Student: The target is a DUF3127 domain-containing protein from Prevotella: MNNIFKITGLGEIRQYTNQKGITSHCRDIQLQQLGGKFADRFTSTLFDAEAERELEVGALVAAQLYFYTTEYNDKVFQNVSISEIQTIN

The starting nanobody is: QVQLVESGGGLVQAGGSLRLSCAASGFTESILETHWYRQAPGKEREWVAAINFLFNTTHYADSVKGRFTISRDNAKNTVYLQMNSLKPEDTAVYYCNVIARRRHYGPYHYWGQGTQVTVSS

A model of the two together, with the target as the first chain:
């Protein structure tokens, strides 16, 4: 899903250990579709250099979203991944 | 090329222990989660345990809680499954499943070829 979104939430920048064993950064983000009577909201996580970008709640971004599932025990969870994100200037 | 290699399976008596390894190589994007599944002959694949790389949280199926421990060696890009107090019911092929981001695409589930665990009574 490629669309224009409004940033409606940003978490704290926090550390995590990536797949190479290197300490890096991540940040939770909430996006809302523009337009539409019942605009949907999506929550996801930014990683590495994307987590450190100067982003503000209320800013507009162009983002590419993908949906994937994970399973814990006998329950399946729907998740959102952001593959690309850019501010609109 | 992305590769996942499970190892550490074998034959063990009930009450014994094994440690499985899932060595990952060739990943250029973030790994999100690693899961262990198992499949006994004639049965559906069963979820066993998971580790989330962002939060370092671990999760276990009820049937293995208290006996199995999933862990991660960040320096070696390897995930382990320590299996203690093994039972004949734990006999299965064990698979690691890595969920990782791909550039310009959605996350993907990568699977290893599996390692056999056999627990004799």
């Amino acid at each position: 899903m490629n669309n224009i979104f409004k940033i409606t939430g940003l978490g704290e920048i926090r550390q995590y250990t990536n797949q190479k064993g290197i300490t890096s950064h991540c940040r939770d983000i909430q996006l809302q579709q523009l337009g539409g009577k019942f605009a949907d909201r999506f929550t996801s996580t930014l990683f590495d250099a994307e987590a450190e970008r100067e982003l503000e709640v209320g800013a507009l971004v162009a983002a590419q979203l993908y949906f994937y599932t994970t399973e814990y025990n006998d329950k399946v969870f729907q998740n959102v991944s952001i593959s690309e994100i850019q501010t609109i200037n | 090329q992305v590769q996942l290699v499970e190892s550490g399976g074998g034959l063990v008596q009930a009450g014994g222990s094994l440690r499985l390894s899932c060595a990952a190589s060739g990943f250029t994007e973030s790994i999100l989660e690693t899961h262990w599944y198992r499949q006994a002959p004639g049965k559906e694949r069963e979820w066993v345990a998971a580790i989330n790389f962002l939060f370092n949280t671990t999760h276990y199926a009820d049937s293995v809680k208290g006996r199995f421990t999933i862990s991660r060696d960040n320096a070696k890009n390897t995930v382990y499954l320590q299996m203690n107090s093994l039972k004949p019911e734990d006999t299965a092929v064990y698979y690691c499943n890595v969920i990782a981001r791909r550039r310009h695409y959605g996350p993907y589930h990568y699977w290893g070829q599996g390692t056999q665990v056999t627990v004799s009574s």

Tutor: All structures and binding effects discussed here are computed predictions, not experimental measurements.

Student: Numbering sequentially along each chain, the first candidate is Leu54→Ile in the binder's CDR2. The leucine rests against the target's Tyr16, Cys26, Thr45 and Phe47. What happens?

Tutor: Predicted binding is improved, and this becomes the parent sequence. Ile54 keeps the Phe47 contact and forms a backbone hydrogen bond to target Arg14. Branching nearer the backbone may favor that arrangement.

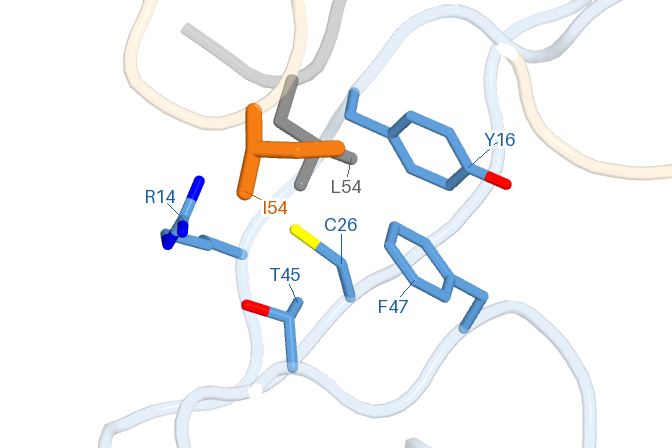
Leu54→Ile, old side chain gray and new orange, with target Arg14, Tyr16, Cys26, Thr45 and Phe47 in blue. Only one of the repeated predictions is pictured each time, with dashes for its possible hydrogen bonds; the description keeps to bonds found in a majority of the models.

Student: Pro107 in CDR3 lies against target Tyr68 and Ser81. What about Pro107→Phe?

Tutor: It ranks far worse, so proline stays. The model finds no convincing bound arrangement. The loop may need proline's rigidity or compact shape.

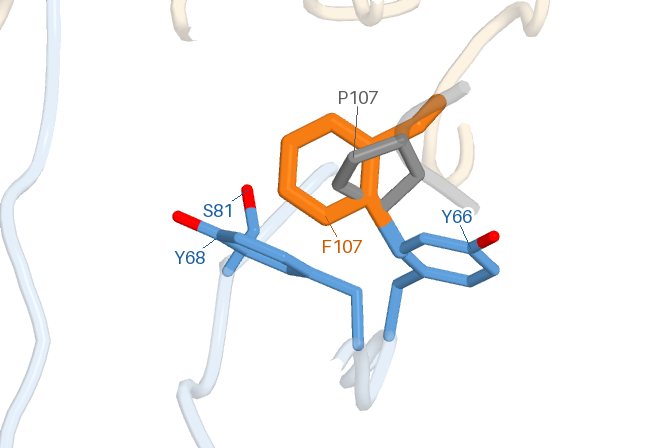
Pro107→Phe with target Tyr66, Tyr68 and Ser81.

Student: And Tyr105→Arg, where the CDR3 tyrosine only grazes target Tyr66?

Tutor: Computed binding goes up, and the change is kept. Arginine just brushes target Tyr66 and Ser83, so contacts explain little. Its positive charge might suit nearby target Glu84.

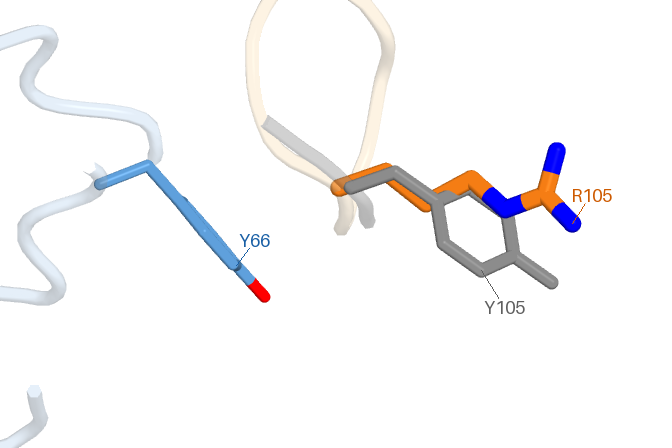
Tyr105→Arg beside target Tyr66.

Student: Its neighbor Gly106 also skims target Tyr66. How does Gly106→Asp fare?

Tutor: It is much less likely to bind, by the model, and is dropped. No reliable complex emerges. Perhaps the loop needs glycine's backbone freedom or lacks room for a side chain.

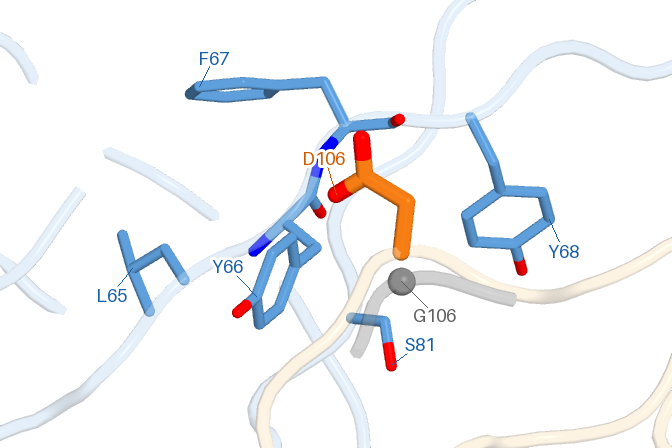
Gly106→Asp overlaid on the parent's pose, with target Leu65, Tyr66, Phe67, Tyr68 and Ser81.

Student: Ala50 in CDR2 sits against target Tyr72. What does Ala50→Leu do?

Tutor: Predicted binding is sharply reduced, so alanine remains. The binder cannot be placed with confidence. Several binder residues already surround that tyrosine, and leucine probably crowds it.

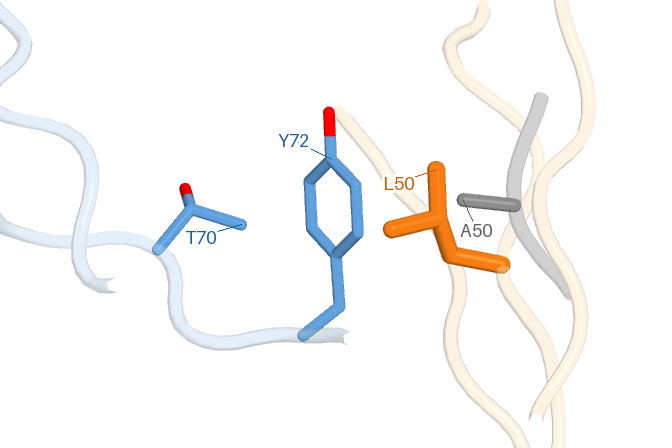
Ala50→Leu with target Thr70 and Tyr72.

Student: Back at the proline touching target Tyr68 and Ser81, what about Pro107→Tyr?

Tutor: This ranks far worse and is discarded. As with phenylalanine, the pose is uncertain, suggesting that a large aromatic cannot stand in for proline, with or without a hydroxyl.

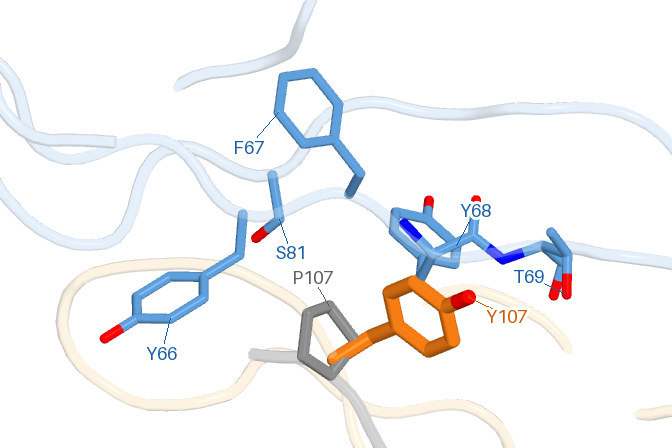
Pro107→Tyr overlaid on the parent's pose, with target Tyr66, Phe67, Tyr68, Thr69 and Ser81.

Student: Next come Glu33→Thr in CDR1 and Phe53→Tyr in CDR2. The glutamate touches target Thr70 and hydrogen-bonds to Tyr72, while the phenylalanine hardly reaches target Tyr16 and Thr17.

Tutor: Predicted binding is weaker, and neither is kept. Thr33 still meets Thr70 but lacks the hydrogen bond, and Tyr53 makes no consistent contact. The lost bond is a plausible cause, though either change could be responsible.

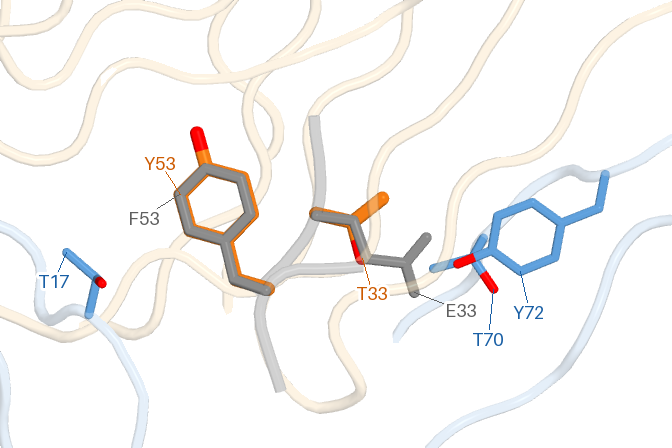
Glu33→Thr and Phe53→Tyr with target Thr17, Thr70 and Tyr72.

Student: What about Ile54→Phe with Gly106→Tyr? The isoleucine now touches target Thr45 and Phe47, with its backbone bonded to Arg14, and the glycine grazes target Tyr66.

Tutor: Computed binding goes down steeply, leaving the parent sequence as it is. There is no trustworthy pose to inspect. Losing glycine could be enough, given the aspartate result, but the two effects cannot be separated.

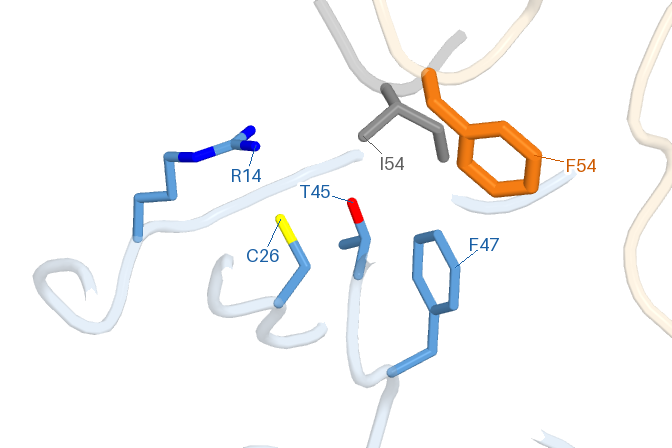
Ile54→Phe with target Arg14, Cys26, Thr45 and Phe47.

Student: Ile99 in CDR3 leans on target Tyr68 and Thr70. How does Ile99→Met compare?

Tutor: It ranks far worse, so isoleucine stays. The model settles on no dependable complex. Methionine is also hydrophobic, but its longer, flexible chain may fit less well than a branched one.

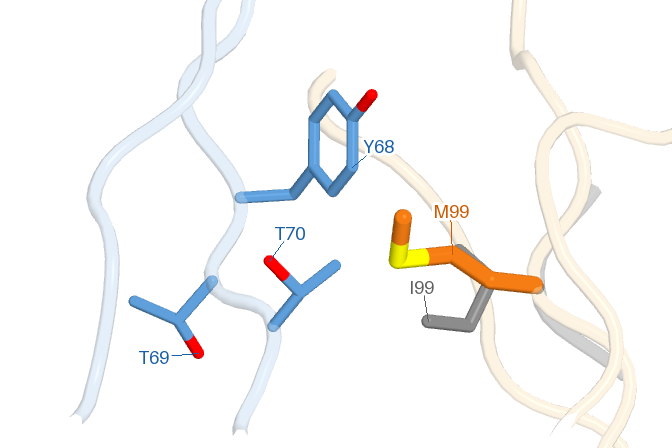
Ile99→Met overlaid on the parent's pose, with target Tyr68, Thr69 and Thr70.

Student: Arg101 in CDR3 contacts target Phe47 and hydrogen-bonds to the backbone of Ile82. What follows from Arg101→Tyr?

Tutor: Much weaker predicted binding, and arginine is retained. The binder's placement is unresolved. Tyrosine probably cannot reproduce arginine's reach, hydrogen bonding and charge near target Glu50.

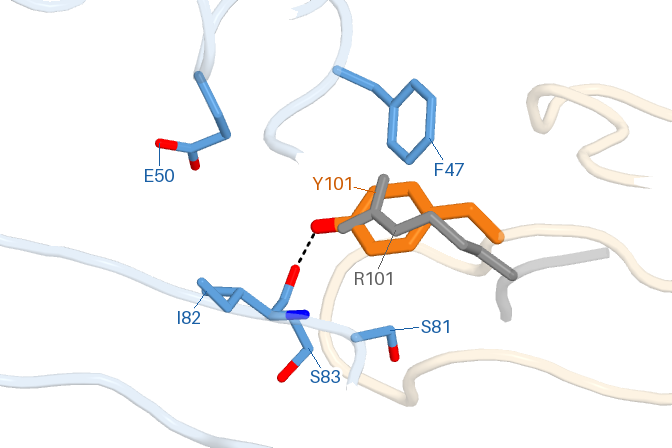
Arg101→Tyr with target Phe47, Glu50, Ser81, Ile82 and Ser83.

Student: Now Glu29→Ser in CDR1 comes with His109→Arg in CDR3. The glutamate brushes target Gln19, and the histidine hydrogen-bonds to the backbone of target Thr69.

Tutor: The pair ranks better and joins the parent sequence. Both contacts persist. Elsewhere, binder Tyr60 gains a backbone hydrogen bond to target Asn73, and binder His104 meets target Glu84. Framework Tyr37 and Trp47 lose their hydrogen bonds to target Glu71, and binder Ile99 leaves target Thr70. This mixed exchange offers no clear explanation, and neither change can be credited alone.

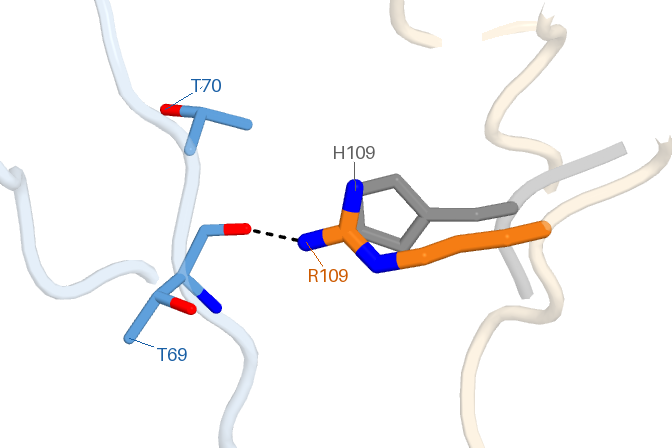
His109→Arg with target Thr69 and Thr70.

Student: What about Arg101→Tyr together with Arg105→Ile? Arg101 has its earlier contacts plus a salt bridge to target Glu50, while Arg105 lightly touches target Tyr66 and Ser83.

Tutor: Predicted binding is greatly reduced, and both arginines stay. No credible pose appears. Arg101→Tyr has a similar effect alone, so this says little about position 105.

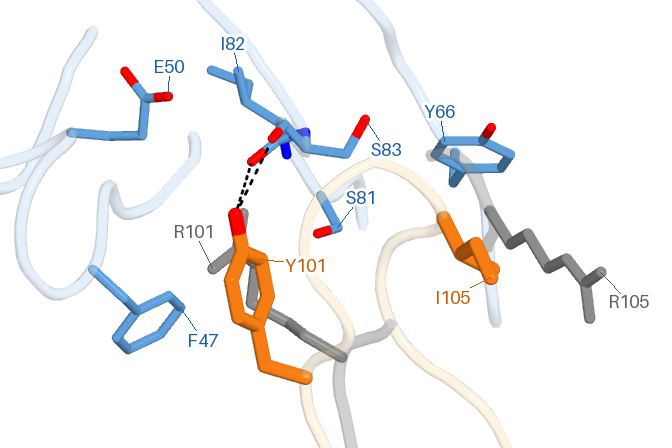
Arg101→Tyr and Arg105→Ile with target Phe47, Glu50, Tyr66, Ser81, Ile82 and Ser83.

Student: Leu32 in CDR1 nestles against target Phe47 and Tyr68. How does Leu32→Tyr do?

Tutor: Predicted binding is stronger, making this the parent sequence. Tyrosine keeps both contacts and also touches and hydrogen-bonds to target Ser81. Binder Arg101 leaves Phe47 for target Ser83, bonding to its backbone. The ring probably suits the aromatic patch while the hydroxyl reaches its polar edge.

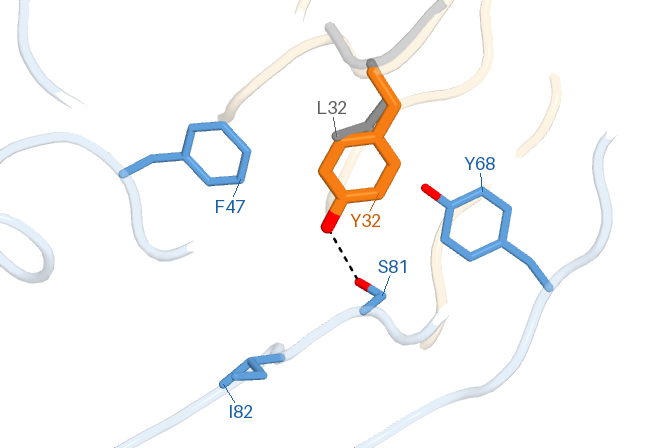
Leu32→Tyr with target Phe47, Tyr68, Ser81 and Ile82.

Student: And Ser29→Thr, where the serine only skims target Gln19?

Tutor: Predicted binding is essentially unchanged, so serine stays. Threonine makes the same glancing contact, and its extra methyl apparently adds little.

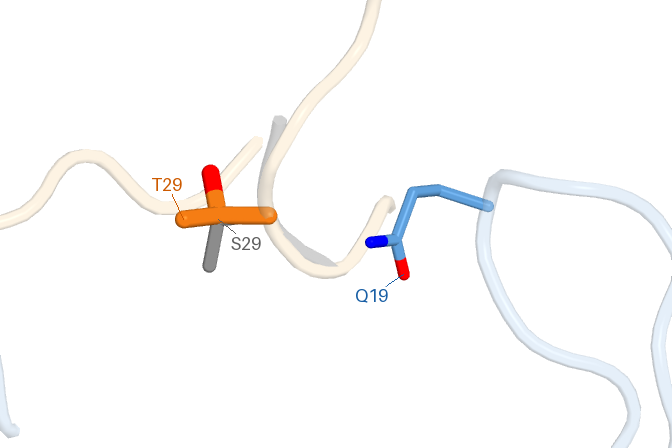
Ser29→Thr beside target Gln19.

Student: His104 in CDR3 now hydrogen-bonds to target Glu84. What does His104→Thr do?

Tutor: It ranks about the same and is not adopted. Threonine touches Glu84 without the hydrogen bond, and binder Arg103 loses its salt bridge to that glutamate. Those bonds may matter little, or the new packing may compensate.

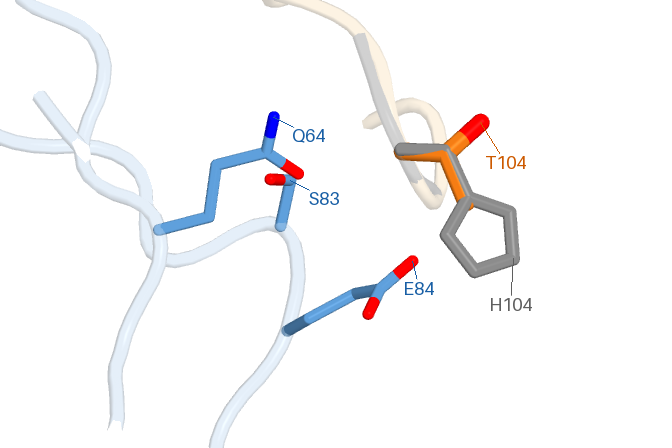
His104→Thr with target Gln64, Ser83 and Glu84.

Student: What about Thr28→Ser with Ser30→Leu in CDR1? Thr28 bonds through its backbone to target Gln19, while Ser30 hydrogen-bonds to target Tyr16 and touches Phe47.

Tutor: Computed binding goes down sharply, and both are set aside. Ser28 has no lasting contact, and Leu30 touches both rings without the hydrogen bond. Contacts with Gln19 shift to other binder residues, while binder Glu33 and Ile54 lose packing against target Tyr72 and Thr45, respectively. The loop seems to sit differently, through either change or both.

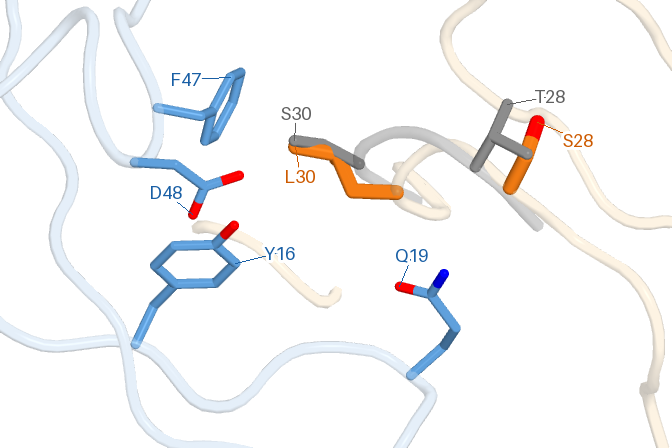
Thr28→Ser and Ser30→Leu with target Tyr16, Gln19, Phe47 and Asp48.

Student: Which design ranks best overall?

Tutor: The one carrying Glu29→Ser, Leu32→Tyr, Leu54→Ile, Tyr105→Arg and His109→Arg. It ranks far better than the start, with a confidently predicted interface: QVQLVESGGGLVQAGGSLRLSCAASGFTSSIYETHWYRQAPGKEREWVAAINFIFNTTHYADSVKGRFTISRDNAKNTVYLQMNSLKPEDTAVYYCNVIARRRHRGPYRYWGQGTQVTVSS

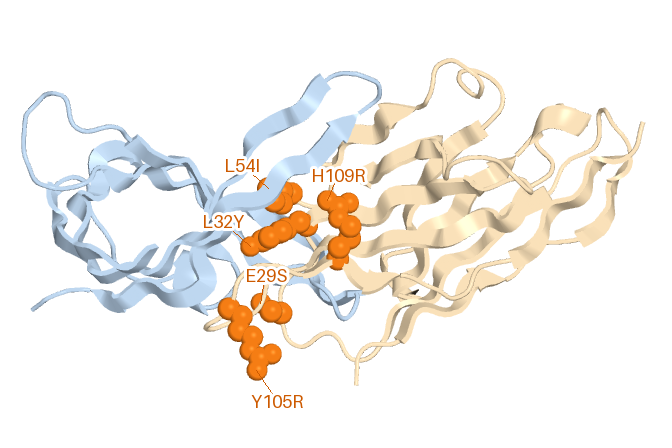
The final complex, target pale blue and binder pale orange, with side chains that differ from the start as orange spheres.

Student: So what does this target want from a binder?

Tutor: The predictions favor a close fit around its aromatic residues. Binder Tyr32, branched Ile54 and Ile99, and compact Pro107 cover the patch around target Phe47 and Tyr68, with the tyrosine adding a hydrogen bond. Target Tyr72 appears to suit small Ala50 and hydrogen-bonding Glu33 on the binder.

In CDR3, they favor arginine at 101, reaching target Glu50 and the backbone of Ile82 and Ser83, along with glycine at 106 and arginine over tyrosine at 105. Binder positions 29 and 104 tolerate threonine.

They argue against aromatics at 101 or 107, extra bulk at 50 or 106, and methionine at 99. Less certainly, since the evidence comes from paired changes, they also discourage giving up the hydrogen bonds of binder Ser30 and Glu33.